The target was a B box-type domain-containing protein from Thermoprotei, and the sequence used may represent just one of its domains. The site combined a largely nonpolar helical patch with neighboring strands and loops bearing both hydrophobic and charged side chains.

Target sequence: MYCEICGKKIRKVKRCKMCGRIVCESDFDEIKKICKICSLTLCELCEKQLAIGYCQRCEKLVCEDCSVKINAGYLCKNCYAYLER

The binder was a nanobody (VHH), which began with this sequence: QVQLVESGGGLVQPGGSLRLSCVASGFTYSPGYHTVYGWFRQAPGKEREGLSLITGERRPRTSYSDSVKGRFTISRDNAKNTVYLQMNSLKPEDTAVYYCVAFRVKLPTIYTYWGQGTQVTVSS

A model of the two together, with the target as the first chain:
Amino acid sequence: MYCEICGKKIRKVKRCKMCGRIVCESDFDEIKKICKICSLTLCELCEKQLAIGYCQRCEKLVCEDCSVKINAGYLCKNCYAYLER
Amino acid sequence: QVQLVESGGGLVQPGGSLRLSCVASGFTYSPGYHTVYGWFRQAPGKEREGLSLITGERRPRTSYSDSVKGRFTISRDNAKNTVYLQMNSLKPEDTAVYYCVAFRVKLPTIYTYWGQGTQVTVSS
């Protein structure tokens, strides 16, 4: 069985609970129980869902629930609330 | 067509430095996608090893493996679509082929693109 991130042969299989990929130990975040790619792409507001993009104002990674879609992309809910004041 | 082209490898003495470059092309902005770049290496007879990851544009987020933390620095120049790996205090065990990698993320799908690799040799 081969790691879906680096392609090396796996001796100890880790499964990312977020994307479902089978990865080796070195590509796995043991604290979050997700692969390192998912770990770097978590929503910076909630840390519970994967980001769908970056906030156009603050550039934080944001998931669908923590963002508002605008014509040019997304705003995080914090930046959206700030600009509406 | 997505392409990654590494350069900057070569022969260097122990304690020396090298800077690797990776030029990315064929990546277009798409709503809902974001890209994580990284550097991996593979020494002869050893398994491939992840070294560093970077994501973001004006506010980059980075990670490093313990084997290179403090010695290697990943960075990007967004205007040139280029990712760098600055390698300092090089040791013979850093001898490997170094690969640039891109992960385009729109979950549940992650698309992975590898460069061709550049050889780094650390020897007296």

Residues are numbered sequentially along each chain, without an antibody numbering scheme. All structures were computed, and every verdict on binding is a prediction drawn from a modeled interface, with nothing measured. Each design was made from the running best, initially the starting nanobody, and compared with it.

The R59L change in CDR2 was predicted to spare affinity for the target. The binder's Arg59 had formed a salt bridge with target Glu44 while lying near the like charge of target Lys60. Leucine gave up both but kept the backbone hydrogen bond to target Glu59, so the lost attraction and the relieved repulsion may have offset each other. The starting nanobody remained the running best.

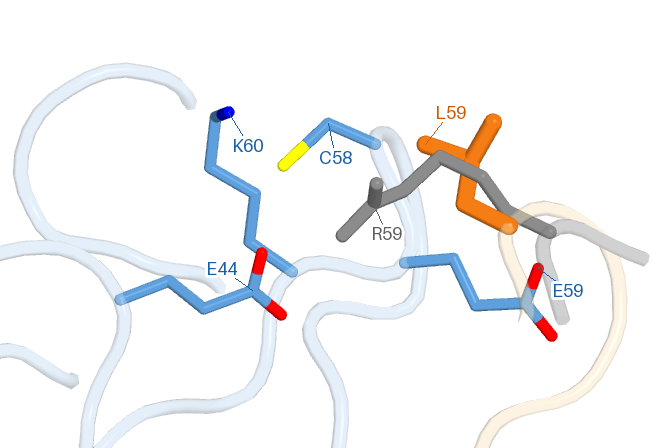
R59L is shown with the old side chain in gray, the new one in orange, and target Glu44, Glu59 and Lys60 in blue. The close-ups each come from a single predicted structure, whose polar contacts are dashed; a bond that most other predictions lack is treated as absent in the text.

H34V, in CDR1, likely favored complex formation. Histidine had rested against target Thr41 and Ala51, and valine kept those contacts while adding target Tyr54 and Leu61. A compact, branched side chain seemed to fit this mostly nonpolar spot better than a polar ring. This design became the running best.

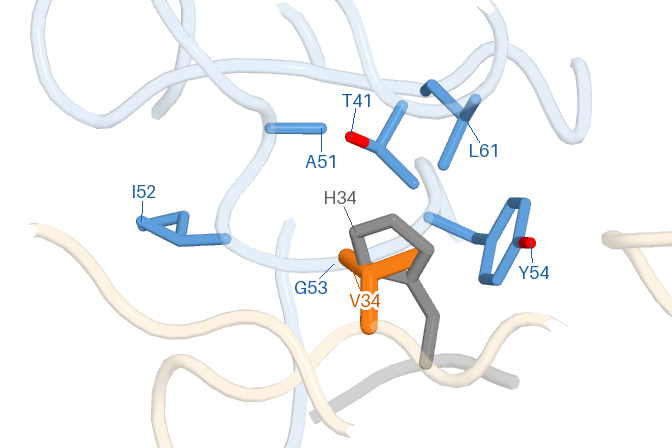
H34V is shown among target Thr41, Ala51, Tyr54 and Leu61.

Following V34A, the complex was predicted to be less stable. Alanine still touched target Thr41 but no longer reached Ala51, Tyr54 or Leu61, and the hydrogen bond from binder Thr55 to target Tyr54 also disappeared. A lone methyl group was probably too small to fill the space, and the binder kept Val34.

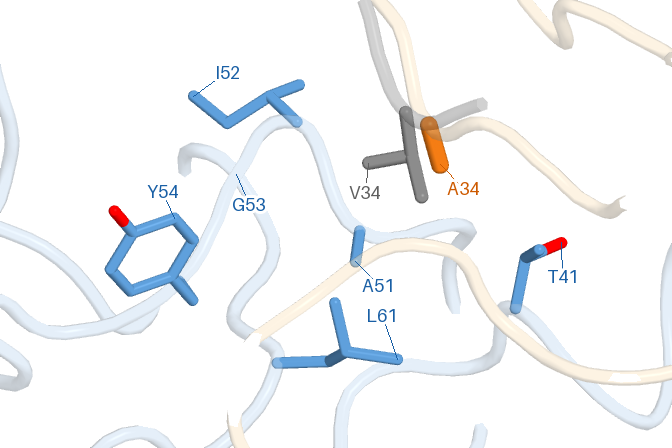
V34A is shown with target Thr41, Ala51, Tyr54 and Leu61.

R61D, in CDR2, amounted to a downgrade in predicted binding. Arginine had lain against target Leu40, Glu44 and Leu61 and donated a hydrogen bond to the Leu40 backbone. Aspartate retained only the packing against Leu40. It presumably lacked the reach for the rest, and its negative charge may have sat poorly near target Glu44. The change was dropped.

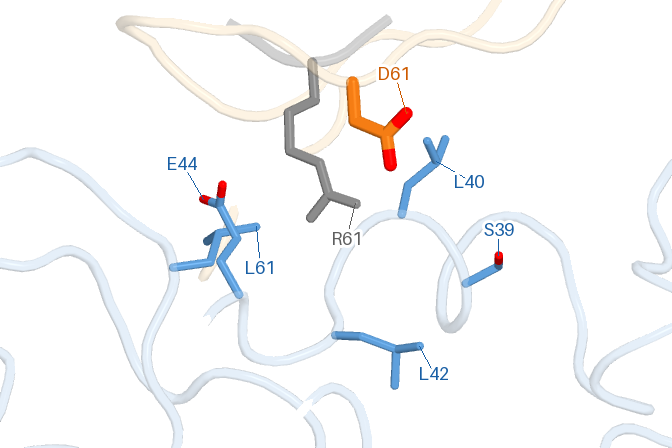
R61D is shown beside target Leu40, Glu44 and Leu61.

What V34R/T109D did, basically, was reduce predicted binding. In CDR1, arginine kept contact with target Thr41 but exchanged valine's other packing for hydrogen bonds to the backbone of target Ala51 and Ile52. Binder Thr55 also lost its hydrogen bond to target Tyr54. In CDR3, the new aspartate only grazed target Arg21. This design alone could not separate the two changes, and the pair was set aside.

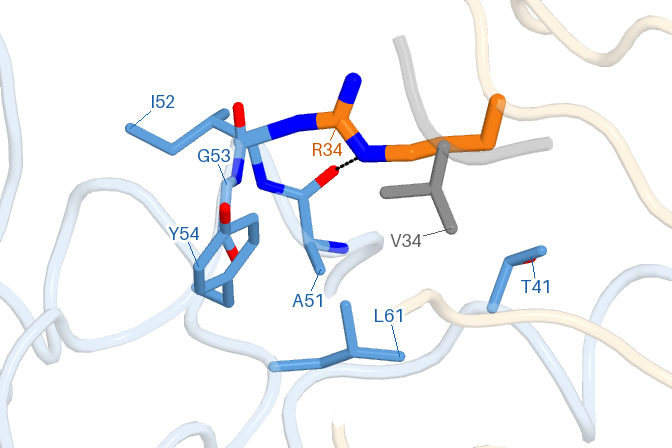
V34R is shown near target Thr41, Ala51, Ile52 and Tyr54.

The L107G change in CDR3 left computed affinity about where it was. Leucine had leaned on target Leu50, which glycine hardly reached. Since removing the whole side chain made so little difference, that contact probably contributed little. The running best kept Leu107.

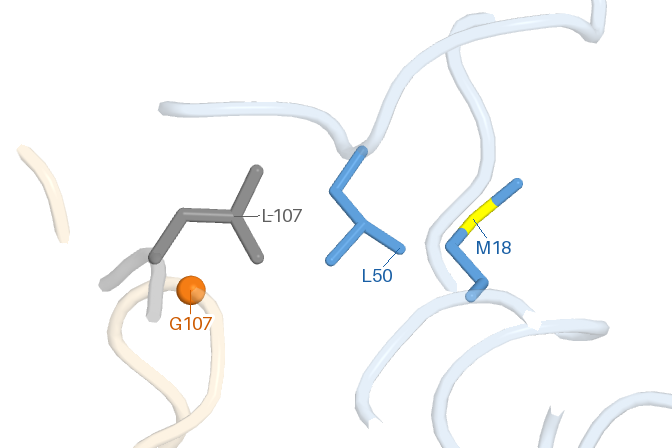
L107G is shown with target Met18 and Leu50.

T109D on its own was predicted to favor complex formation. Threonine had made no lasting contact with the target, and aspartate just brushed target Arg21. So faint a contact hardly explains the gain, although opposite charges can attract without forming a salt bridge. Asp109 joined the running best, and the result pointed to V34R as the likely liability in the earlier pair.

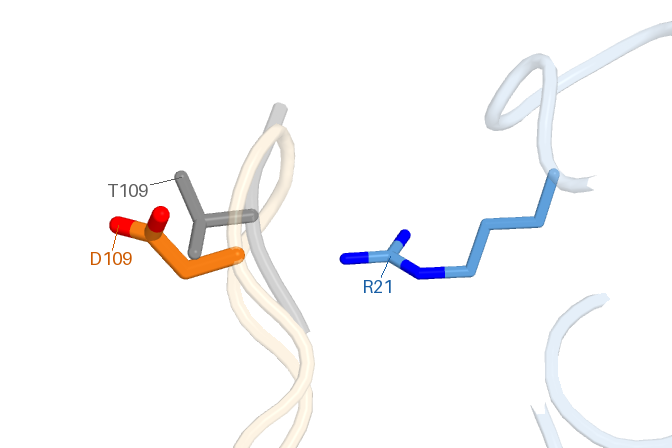
T109D is shown with target Arg21.

Following T55V/P108I, the modeled complex was more stable. In CDR2, valine stayed against target Leu40 but gave up threonine's hydrogen bond to target Tyr54. In CDR3, isoleucine preserved the backbone hydrogen bond that proline had made to target Arg21 and added packing against target Cys19. Elsewhere, binder Val34 lost touch with target Ala51 and Ile52, as did binder Val36 with target Ile37. The added nonpolar surface may have outweighed these losses, but the comparison could not credit either change alone. Both were carried forward.

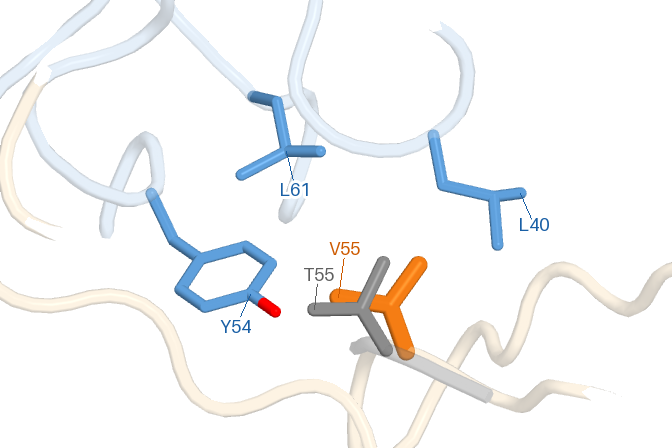
T55V is shown alongside target Leu40, Tyr54 and Leu61.

R58W, in CDR2, was best thought of as a neutral change for predicted binding. Tryptophan gave up arginine's salt bridge with target Glu59, retained the packing and backbone hydrogen bond to that residue, and also settled against target Cys58. Either the new packing made up for the charge pair or the pair mattered little. The binder kept Arg58.

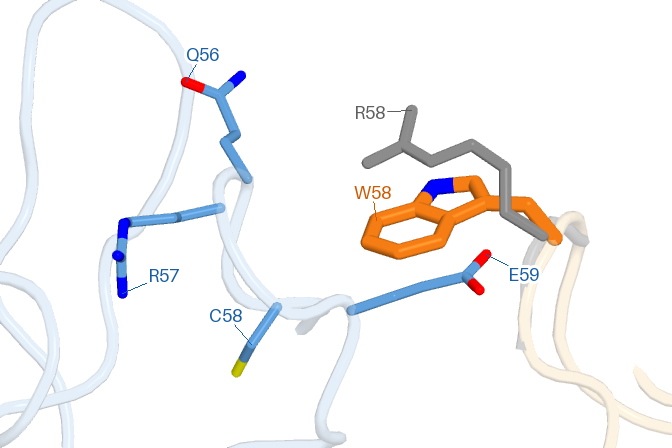
R58W is shown with target Gln56, Arg57, Cys58 and Glu59.

What V55L did was leave expected binding much as it was. Leucine met target Leu40, just as valine had. Other contacts shifted, with binder Arg58, for instance, losing its salt bridge to target Glu59 and gaining a hydrogen bond to the backbone of target Gln56. The position apparently had room for a larger aliphatic side chain without profiting from it, so Val55 stayed in the running best.

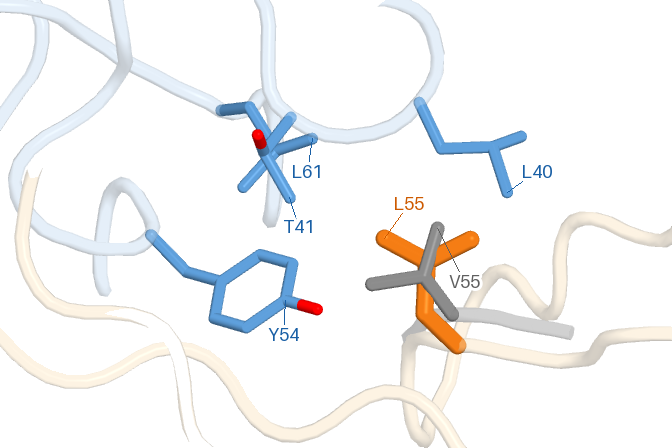
V55L is shown next to target Leu40, Thr41, Tyr54 and Leu61.

The I110D change in CDR3 severely compromised predicted affinity. Isoleucine had packed against both Arg21 and Ile37 of the target. Aspartate replaced this with a salt bridge to Arg21, while nearby binder Ile108 lost its contact with target Cys19 and its backbone hydrogen bond to Arg21. A charge pair seemed a poor substitute for nonpolar packing that may also have held the loop in place. The change was discarded.

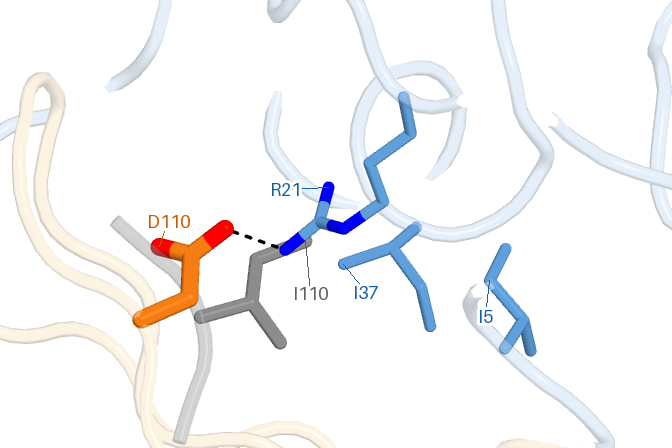
I110D is shown among target Ile5, Arg21 and Ile37.

T35I, in CDR1, likely left complex formation unaffected. Neither threonine nor isoleucine made steady contact with the target, which probably explains the indifference. Elsewhere, binder Leu107 gained a contact with target Leu50, and binder Val34 lost one with target Thr41. The running best was unchanged.

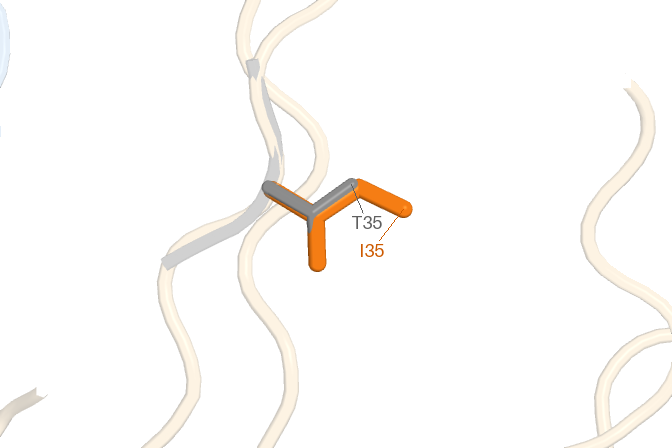
T35I is shown with no target residue close enough to be drawn.

After I108D, the complex was computed to be less stable. Aspartate still touched target Cys19, but the backbone hydrogen bond to target Arg21 was gone, as was the contact between binder Val34 and target Thr41. A carboxylate is costly to strip of water and may have disturbed how this part of CDR3 lay on the target. The binder retained Ile108.

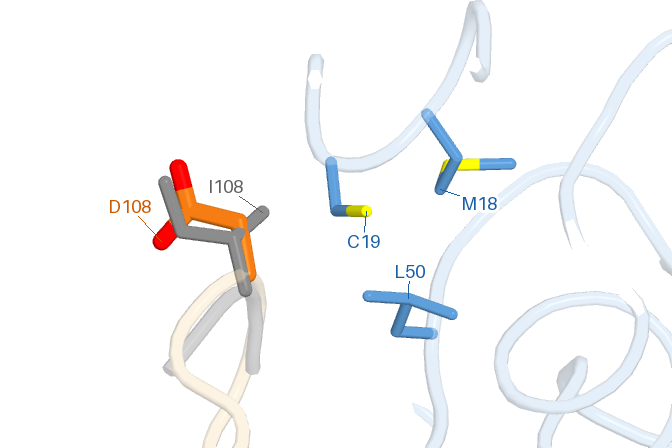
I108D is shown near target Met18, Cys19 and Leu50.

V34W counted as a downgrade to modeled binding. Tryptophan kept valine's contacts with target Thr41 and Leu61 and added Ala51 and Gly53, but lost Tyr54. Several CDR2 contacts appeared as well, so the contacts alone did not account for the decline. The large ring may have fitted awkwardly where a small side chain had sufficed, and the binder again kept Val34.

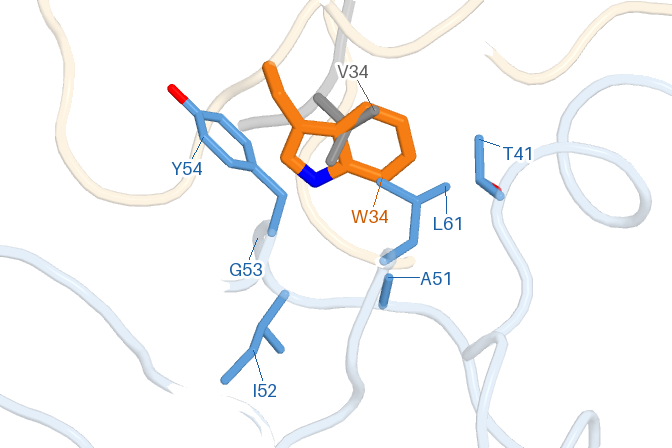
V34W is shown amid target Thr41, Ala51, Gly53, Tyr54 and Leu61.

What F103K did, in short, was sharply reduce predicted binding. This CDR3 phenylalanine had rested on target Ile5 and Ile37. Lysine still lay against Ile37 but traded the packing on Ile5 for a hydrogen bond to its backbone. Putting a charge beside two isoleucines, and removing the ring that covered them, probably cost far more than that bond returned. Phe103 stayed in the binder.

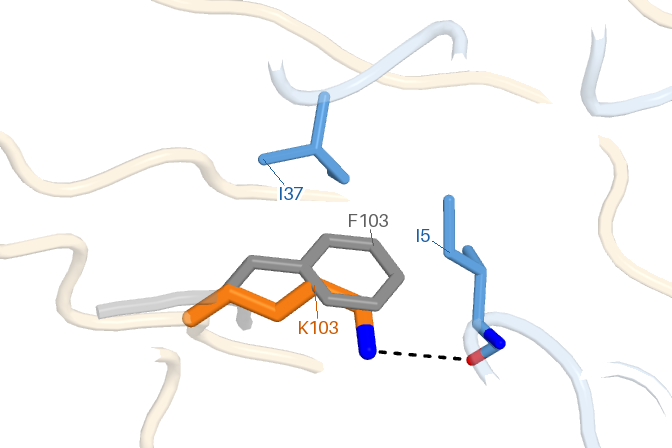
F103K is shown with target Ile5 and Ile37.

The V34T change was expected to spare affinity for the target. Of valine's contacts with target Thr41, Tyr54 and Leu61, threonine held only the one with Tyr54, so the contacts did not explain the tie. Threonine has nearly the size and branched shape of valine, unlike histidine, alanine, arginine or tryptophan, which suggested that shape mattered more here than strict hydrophobicity. Valine remained in the running best.

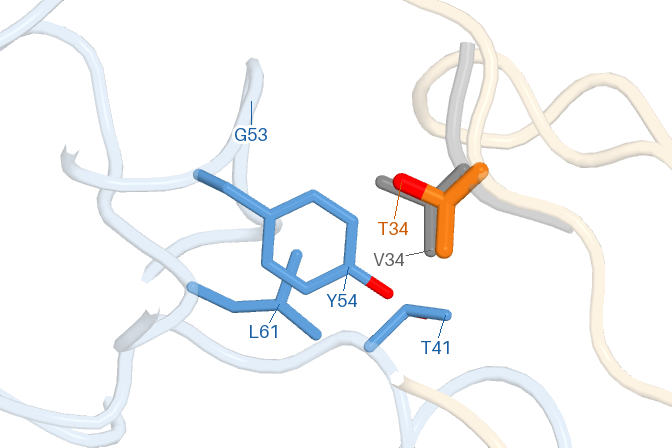
V34T is shown beside target Thr41, Gly53, Tyr54 and Leu61.

Y111W, in CDR3, likely made no difference to complex formation. Neither aromatic side chain engaged the target consistently, so the larger ring presumably had nothing to add at the interface. The change was not carried forward.

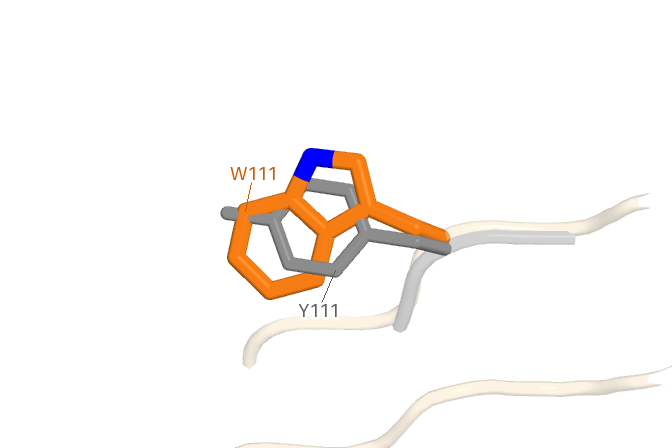
Y111W is shown without target residues, as none lay near enough to be drawn.

Following V55L/I108P, the predicted complex was less stable. Leucine maintained the contact with target Leu40, whereas proline lost both isoleucine's packing against target Cys19 and the backbone hydrogen bond to target Arg21. Because V55L alone had been neutral, I108P was the likelier cause. Proline had made that hydrogen bond in an earlier design, so isoleucine's advantage may have lain in packing that steadied the loop. Neither change was kept.

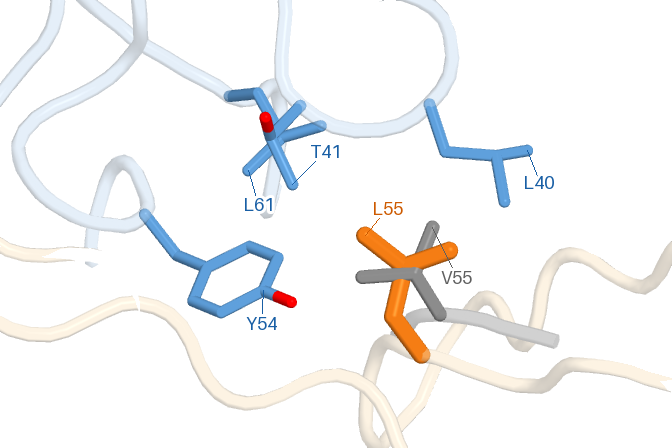
V55L is shown with target Leu40, Thr41, Tyr54 and Leu61.

The best design overall carried H34V/T55V/P108I/T109D. It was predicted to bind far better than the starting nanobody, and its interface was modeled with confidence.

Final sequence: QVQLVESGGGLVQPGGSLRLSCVASGFTYSPGYVTVYGWFRQAPGKEREGLSLIVGERRPRTSYSDSVKGRFTISRDNAKNTVYLQMNSLKPEDTAVYYCVAFRVKLIDIYTYWGQGTQVTVSS

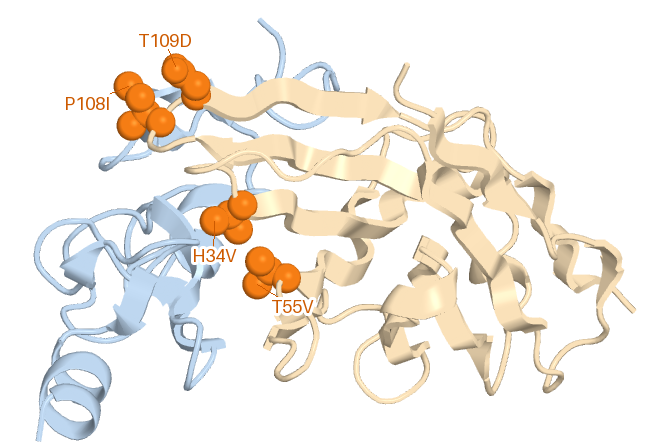
The whole final complex is shown with the target in pale blue, the binder in pale orange, and the side chains that differ from the start as orange spheres.

Taken together, the predictions favored a binder whose CDR3 laid hydrophobic side chains on the target: Phe103 on target Ile5 and Ile37, Ile110 on target Arg21 and Ile37, and Ile108 on target Cys19. Between the two binder isoleucines they preferred aspartate to threonine at position 109, on the fringe of target Arg21. Binder position 34 did best with a small, beta-branched side chain, valine or threonine, facing target Tyr54. In CDR2, valine or leucine at position 55 suited target Leu40, and arginine was preferred to aspartate at position 61, near target Glu44. Binder positions 58 and 59 each tolerated losing a salt bridge while their backbone hydrogen bonds to target Glu59 persisted, and binder positions 35, 107 and 111 were indifferent to the changes tried.

The predictions disfavored a tiny or bulky side chain at binder position 34, and aspartate or probably proline at 108. Above all, they argued against replacing the binder's hydrophobic residues at 103 and 110 with charged ones, even when the charge brought a new hydrogen bond or salt bridge.